# Side-chain changes in a minibinder against an Asp23/Gls24 family protein

The target was an Asp23/Gls24 family envelope stress response protein from Actinomycetes.

Target sequence: MAEQPGKQQTATPADIVAEAVGSVPGVAGLHSGMFGEVGTYLPGRRVSGVRLSEGVTEVHVTLHFGAPVRQTAAQIRDVVATMVGGRVDVTVEDVVAPGYELDTEGSSRA

Starting binder sequence: SGPNEYERIIIRIGGLFAPDLEGIDKEKYKKRLVKKAKELIKSLKKVEPGKSLESLLKEIEKLLKDIFDPEYEKLIKEIIKEVKKELN

Predicted complex (target, then binder):
Amino acid sequence: MAEQPGKQQTATPADIVAEAVGSVPGVAGLHSGMFGEVGTYLPGRRVSGVRLSEGVTEVHVTLHFGAPVRQTAAQIRDVVATMVGGRVDVTVEDVVAPGYELDTEGSSRA
Amino acid sequence: SGPNEYERIIIRIGGLFAPDLEGIDKEKYKKRLVKKAKELIKSLKKVEPGKSLESLLKEIEKLLKDIFDPEYEKLIKEIIKEVKKELN
């Protein structure tokens, strides 16, 4: 008895990592990097803030203000490390106030 | 060995790596952190208009102490002083 296929396509490793990172308390979201350079390109879509290389997984995040930054980053690393092999690099790109749009550079452009 | 041996944690708040201040212009770095702190305070006031500036400055100080090792206490105090001055 297999579960019904719904909208769940084969979740890529990037999807799995992104979902896990986003579930860590204190994470406001994934961050695409200063120039939008961090992401995983997939057919018809992009997973922001996750880059998978041989031996290295990079995650870039924005945290909520008030989250303990180093502790939250360590939790992200630990969670991702259960899913991937090799080195896990966690970059905290920004810290933002609760109830906000992501404030990556103050630009109104998305 | 564990996952910690294979990690790199990079903190870019203020535009530069926070745990490693070697090879950077310290005054330029301080200015970026002051600017970010002012932006955070402005945003926090929008969400919680009843918070005093002094309370918000304490929250910013907690953030900076989380980012920097204790040996940088003077830098943290300079940033807080400058933010308070500029928001006066």
């Amino acid at each position: 008895m297999a579960e019904q296929p719904g909208k769940q396509q084969t979740a890529t490793p990037a999807d799995i990592v992104a979902e896990a990172v986003g579930s860590v308390p204190g994470v406001a979201g994934l961050h695409s990097g200063m120039f939008g350079e961090v992401g995983t390109y997939l057919p018809g879509r992009r997973v922001s803030g996750v880059r998978l290389s041989e031996g290295v997984t990079e995650v870039h995040v924005t945290l909520h203000f008030g989250a303990p930054v180093r502790q939250t980053a360590a939790q992200i690393r630990d969670v991702v490390a259960t899913m991937v092999g090799g080195r896990v690099d966690v970059t905290v790109e920004d810290v933002v106030a609760p109830g906000y749009e992501l404030d990556t550079e103050g630009s109104s452009r998305a | 060995s564990g996952p910690n041996e294979y990690e790199r944690i990079i903190i870019r708040i203020g535009g530069l790596f926070a745990p490693d201040l070697e090879g950077i212009d310290k005054e330029k770095y301080k200015k970026r952190l002051v600017k970010k702190a002012k932006e955070l305070i402005k945003s926090l006031k929008k969400v919680e208009p009843g918070k005093s500036l002094e309370s918000l400055l304490k929250e910013i100080e907690k953030l900076l102490k989380d980012i920097f090792d204790p040996e940088y206490e003077k830098l943290i105090k300079e940033i807080i002083k400058e933010v308070k001055k500029e928001l006066n």

All structures and outcomes were computed, so every statement about binding is a prediction from a modelled interface, not a measurement.

## N4D, I9V, E59V, I67E

In the starting binder, the first lead, Ile9 lay against target Ala73 and Ala74, Glu59 met target Phe65, and the Ile67 backbone hydrogen-bonded to target Arg70. Asn4 had no lasting contact.

Predicted affinity fell sharply, and the variant could not be placed reliably. Shortening Ile9 or charging position 67 may have cost nonpolar packing.

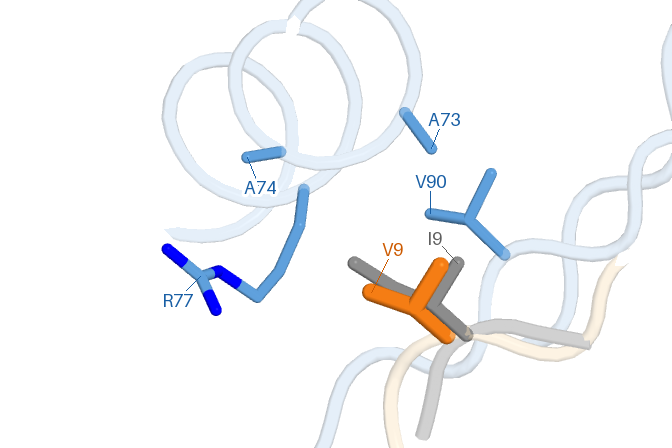
I9V near target Ala73, Ala74, Arg77 and Val90, with the old side chain gray, the new one orange and target residues blue. Each close-up shows one of several predicted models, with close polar atoms joined by dashes; the text counts only contacts that most of the models share.

## P19A, I60T, D69E

Binder Ile60 rested on target Phe65, while binder Pro19 and Asp69 only grazed target Arg70.

The variant ranked worse. Ala19 drifted from the target, Glu69 remained marginal, and Thr60 just brushed Phe65. The smaller, polar threonine probably covered that ring poorly.

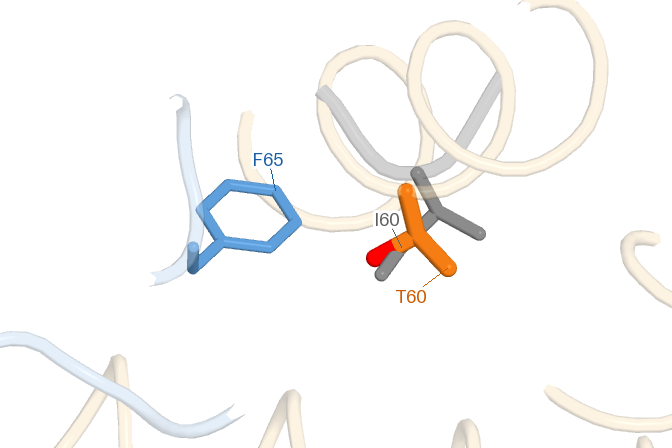
I60T beside target Phe65.

## Y6D, L44G, E59V

Binder Leu44 contacted target Phe65 and Ala97, Glu59 also met Phe65, and Tyr6 skimmed target residues 86–88.

The modelled interface deteriorated. Val59 still reached Phe65, but Gly44 did not, and Asp6 only grazed target Arg87. Salt bridges from binder Glu7 and Arg8 also disappeared. Removing leucine's nonpolar bulk was a plausible cause.

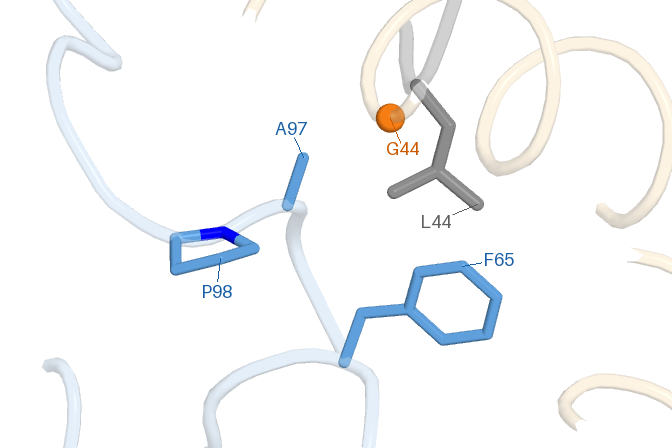
L44G near target Phe65, Ala97 and Pro98.

## R8E, I10E, L40Q

Binder Arg8 formed a salt bridge with target Asp89 and a backbone hydrogen bond with Val90. Binder Ile10 paired with the backbone of target Val90 and Val92 and lay against Thr91. Binder Leu40 touched target Phe65 and Val96.

This variant ranked far worse and had no dependable binding mode. Glutamate near Asp89 may have been repelled, and glutamine probably suited the nonpolar patch poorly.

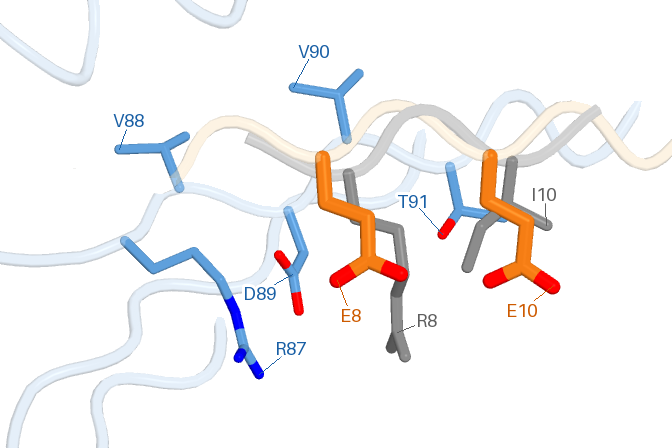
R8E and I10E along target residues Arg87 to Thr91.

## E7D, R8W, L40M

Binder Glu7 and Arg8 made salt bridges with target Arg77 and Asp89, respectively, and Leu40 lay against target Phe65 and Val96.

Predicted affinity fell. Both bridges vanished, Trp8 reached target Ala73, Ala74 and Arg77, and Met40 met Val95 instead of Val96. Binder Lys36 lost its hydrogen bond to the Val95 backbone. The added aromatic contact apparently did not offset these losses.

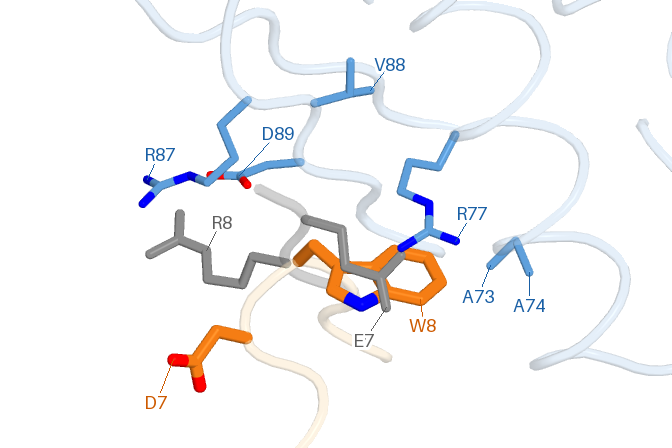
R8W and E7D near target Ala73, Ala74, Arg77 and Asp89.

## Y6W, R8Y, E39K, I67E

Binder Tyr6 skimmed the target, Arg8 paired with target Asp89, and the Ile67 backbone bonded to target Arg70. Glu39 had no persistent contact.

The modelled interface deteriorated greatly. Trp6 lay against target Arg70, Gln71 and Ala74, and Tyr8 against Arg87 and Asp89, but the binder's Glu7 salt bridge and Lys36 backbone contact disappeared. Glu67 kept its backbone bond. Both variants carrying I67E fared badly, suggesting, without isolating the effect, that the isoleucine side chain mattered.

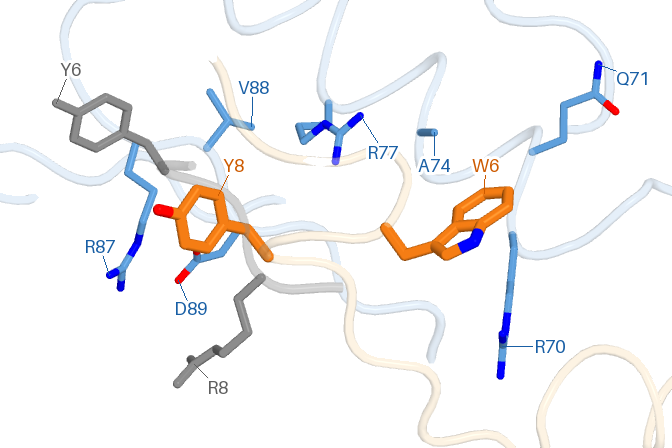
R8Y and Y6W near target Arg70, Gln71, Ala74, Arg87 and Asp89.

## R8A, L44I, I60F

Binder Arg8 bridged to target Asp89 but sat near the like-charged Arg87. Binder Leu44 and Ile60 both touched target Phe65.

Predicted affinity was essentially unchanged, and the lead stood. Ala8 kept the backbone bond to target Val90, while Ile44 and Phe60 stayed on Phe65. The salt bridge seemed dispensable, perhaps because nearby repulsion had offset it.

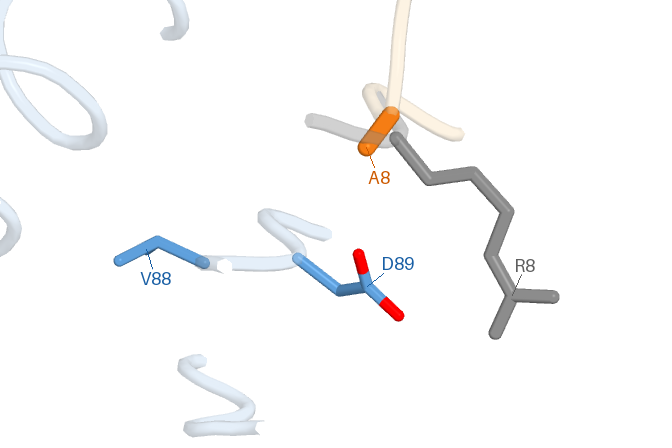
R8A beside target Val88 and Asp89.

## L44K, E59Q, I67P

Binder Leu44 and Glu59 bordered target Phe65, and Ile67 bonded through its backbone to target Arg70.

The variant ranked much worse, and its position on the target was uncertain. Lysine brought charge to a nonpolar patch, and proline may have distorted the helix presenting residue 67.

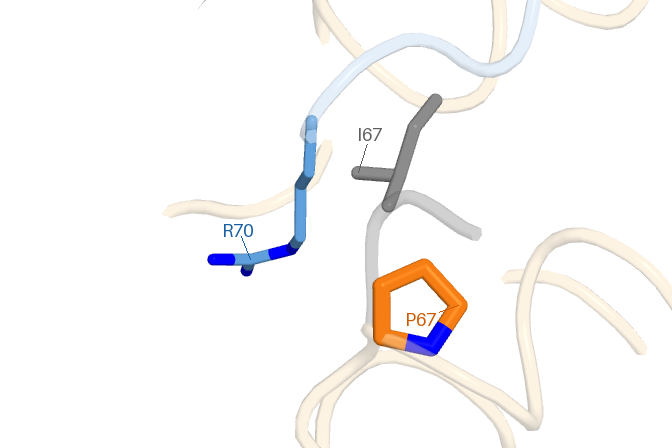
I67P near target Arg70, with the variant laid onto the earlier design's pose.

## I10Q, L44Y, D66S

Binder Ile10 lay against target Thr91, and Leu44 against Phe65 and Ala97. Binder Asp66 touched target Pro68 and Val69 and hydrogen-bonded to Val69 and Arg70.

The ranking held about level, so the lead was retained. Gln10 preserved the strand pairing and Tyr44 extended to target Pro98, whereas Ser66 kept only the Arg70 bond. Gains and losses may have cancelled.

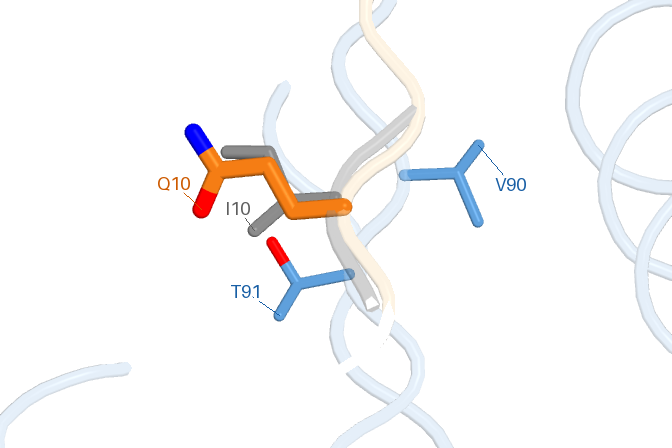
I10Q beside target Val90 and Thr91.

## R8G, I10T, I13L

Binder Arg8 sat between target Arg87 and Asp89, Ile10 lay against target Thr91, and Ile13 touched target Val92, Asp94 and Val95.

Predicted affinity rose, and this variant became the current lead. Gly8 and Thr10 kept the backbone pairing, while Leu13 retained only Val95. Binder Tyr6 settled against target Arg70 and Ala74, and the Glu5 backbone bonded to Arg77, although Glu7 lost its salt bridge. Glycine may have let the loop reposition, and threonine suits strands, but no change was tested alone.

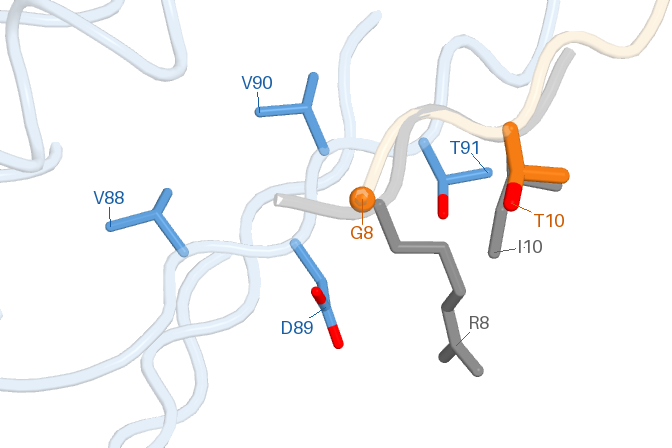
R8G and I10T along target Val88, Asp89, Val90 and Thr91.

## E5R, L40F, L63F, D69Y

In the new lead, binder Leu40 and Leu63 flanked target Phe65. The binder's Glu5 backbone bonded to target Arg77, and its Asp69 formed a salt bridge with Arg70.

Predicted affinity dropped steeply. Arg5 kept its bond and both phenylalanines touched target Phe65 and Val95, but Tyr69 left the interface. Binder Gly14 and Lys36 lost hydrogen bonds to target Asp94 and Val95, respectively. The rings may have crowded the patch, compounding the lost salt bridge.

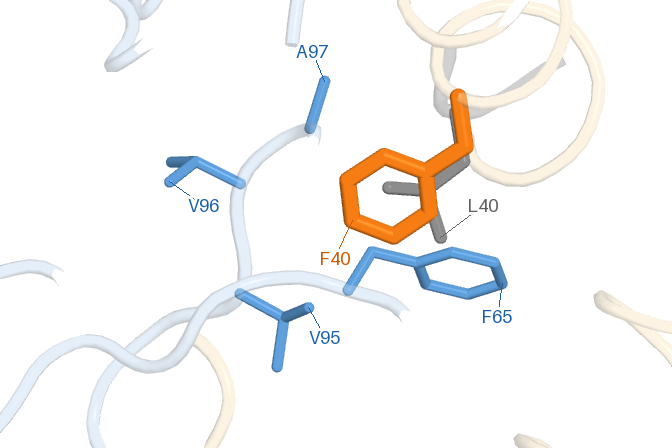
L40F near target Phe65, Val95, Val96 and Ala97.

## L13P, L44F, D66Y

Binder Leu13 contacted target Val95, Leu44 met Phe65 and Ala97, and Asp66 sat against the target's Pro68–Arg70 segment.

The variant ranked far below the lead, with no trustworthy placement. Because tyrosine had been tolerated at position 44, the likelier causes were proline distorting the strand's end or Tyr66 crowding the target backbone.

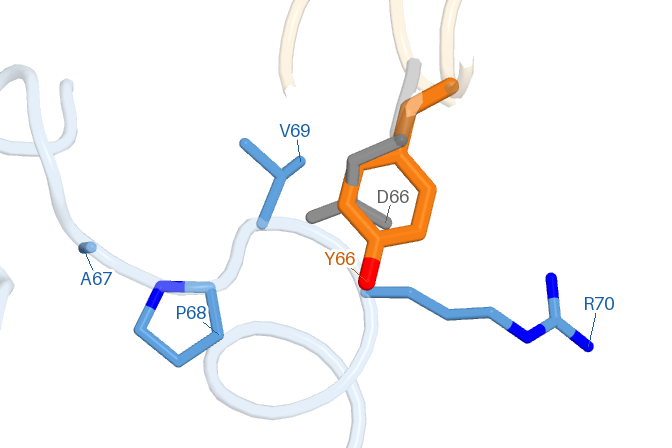
D66Y near target Ala67, Pro68, Val69 and Arg70.

## E5K, G8D, T10I, G14A

Binder Glu5 bonded to target Arg77, Gly8 and Thr10 paired with the target strand, and the Gly14 backbone bonded to target Glu93 and Asp94.

The modelled interface deteriorated. Ile10 kept the pairing and Asp8 gained a salt bridge with Arg77, but the backbone bonds from binder positions 5, 7 and 14 disappeared. Those bonds possibly outweighed the new charge pair.

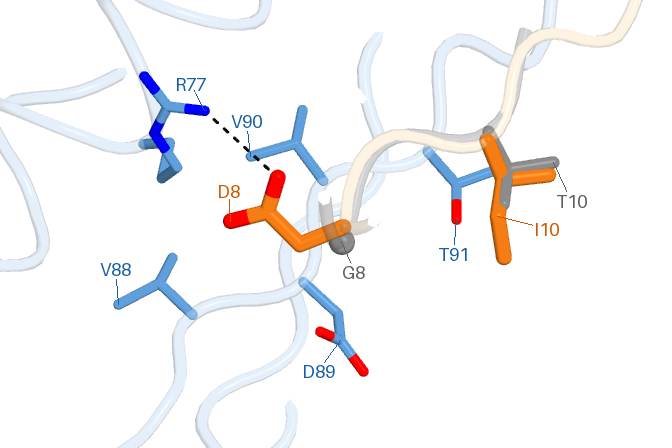
T10I and G8D near target Arg77, Asp89, Val90 and Thr91.

## E7K, A18V, S43A, E82Q

The binder's Glu7 backbone bonded to target Arg77, and Ser43 grazed target Ala97. Ala18 and Glu82 made no sustained contact.

This variant ranked better and became the current lead. Lys7 kept the backbone bond, Ala43 met target Tyr100, and Val18 and Gln82 stayed off the interface. Binder Ile11 lost contact with target Arg70. The nonpolar contact with Tyr100 may have helped, though its contribution was not isolated.

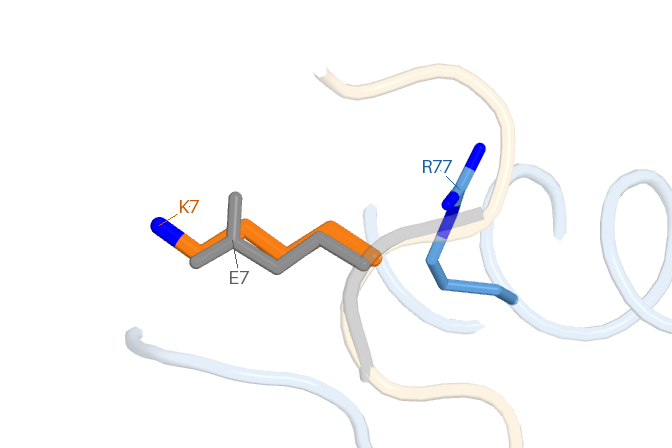
E7K beside target Arg77.

## K7M, L40R, L63V

Binder Lys7 bonded through its backbone to target Arg77. Binder Leu40 and Leu63 enclosed target Phe65 and touched Val96 and Val95, respectively.

Predicted affinity fell heavily, and no reliable complex emerged. Arginine probably disrupted the nonpolar cluster, while valine may have been too short to fill it.

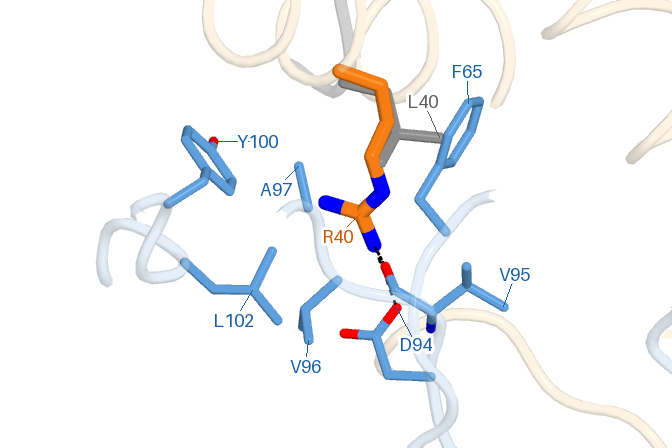
L40R near target Phe65, Asp94, Val95, Val96 and Tyr100.

## E5M, I9W, T10Y, I11M

Binder Glu5 bonded to target Arg77, Ile9 lay against Ala73 and Ala74, Thr10 paired with Val90 and Val92, and Ile11 touched Val69.

The variant ranked worse. Trp9 and Tyr10 held no lasting contacts, Met5 only brushed target Arg87, and Met11 touched Val69 and Val92. The bulky rings probably displaced the binder strand.

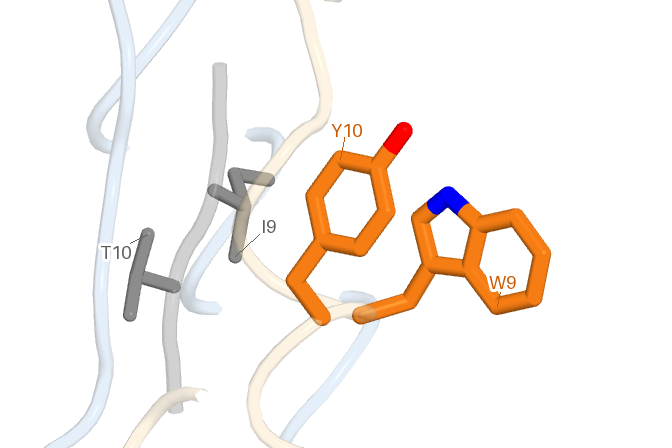
I9W and T10Y, with the old binder laid onto the new pose and no target residue close enough to be drawn.

## Final design

The best design carried R8G, I10T and I13L together with E7K, A18V, S43A and E82Q. It ranked far better than the start, and its interface was predicted with confidence.

Final sequence: SGPNEYKGITIRLGGLFVPDLEGIDKEKYKKRLVKKAKELIKALKKVEPGKSLESLLKEIEKLLKDIFDPEYEKLIKEIIKQVKKELN

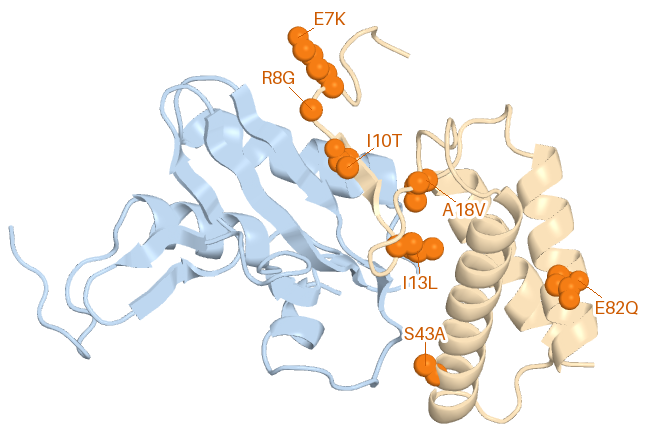
The final complex, with the target pale blue, the binder pale orange and side chains that differ from the start as orange spheres.

## What the predictions favored

Changes were always combined, so preferences at single positions are inferences.

The predictions favored backbone pairing of binder positions 8, 10 and 12 with target Val90 and Val92. Glycine or alanine suited position 8, threonine position 10 and glycine position 14. Isoleucines at 9 and 11 covered target Ala73, Ala74 and Val69, and Leu13 met Val95.

Around target Phe65, the predictions favored leucine at binder positions 40 and 63, where every variant with a replacement ranked worse. Positions 44 and 60 accepted some other large hydrophobic residues, and Ala43 extended the patch to target Tyr100.

At the edges, binder Arg12, Lys36 and Asp69 formed salt bridges with target Glu93, Asp94 and Arg70, respectively. Binder Asp66 and Ile67 held target Val69 and Arg70, and backbone bonds from binder positions 5 and 7 held Arg77.

The predictions disfavored aromatic rings at binder positions 8–10, acidic residues at 8, proline at 13 or 67, glutamate at 67, and charge or lost bulk at positions 40, 44, 60 and 63.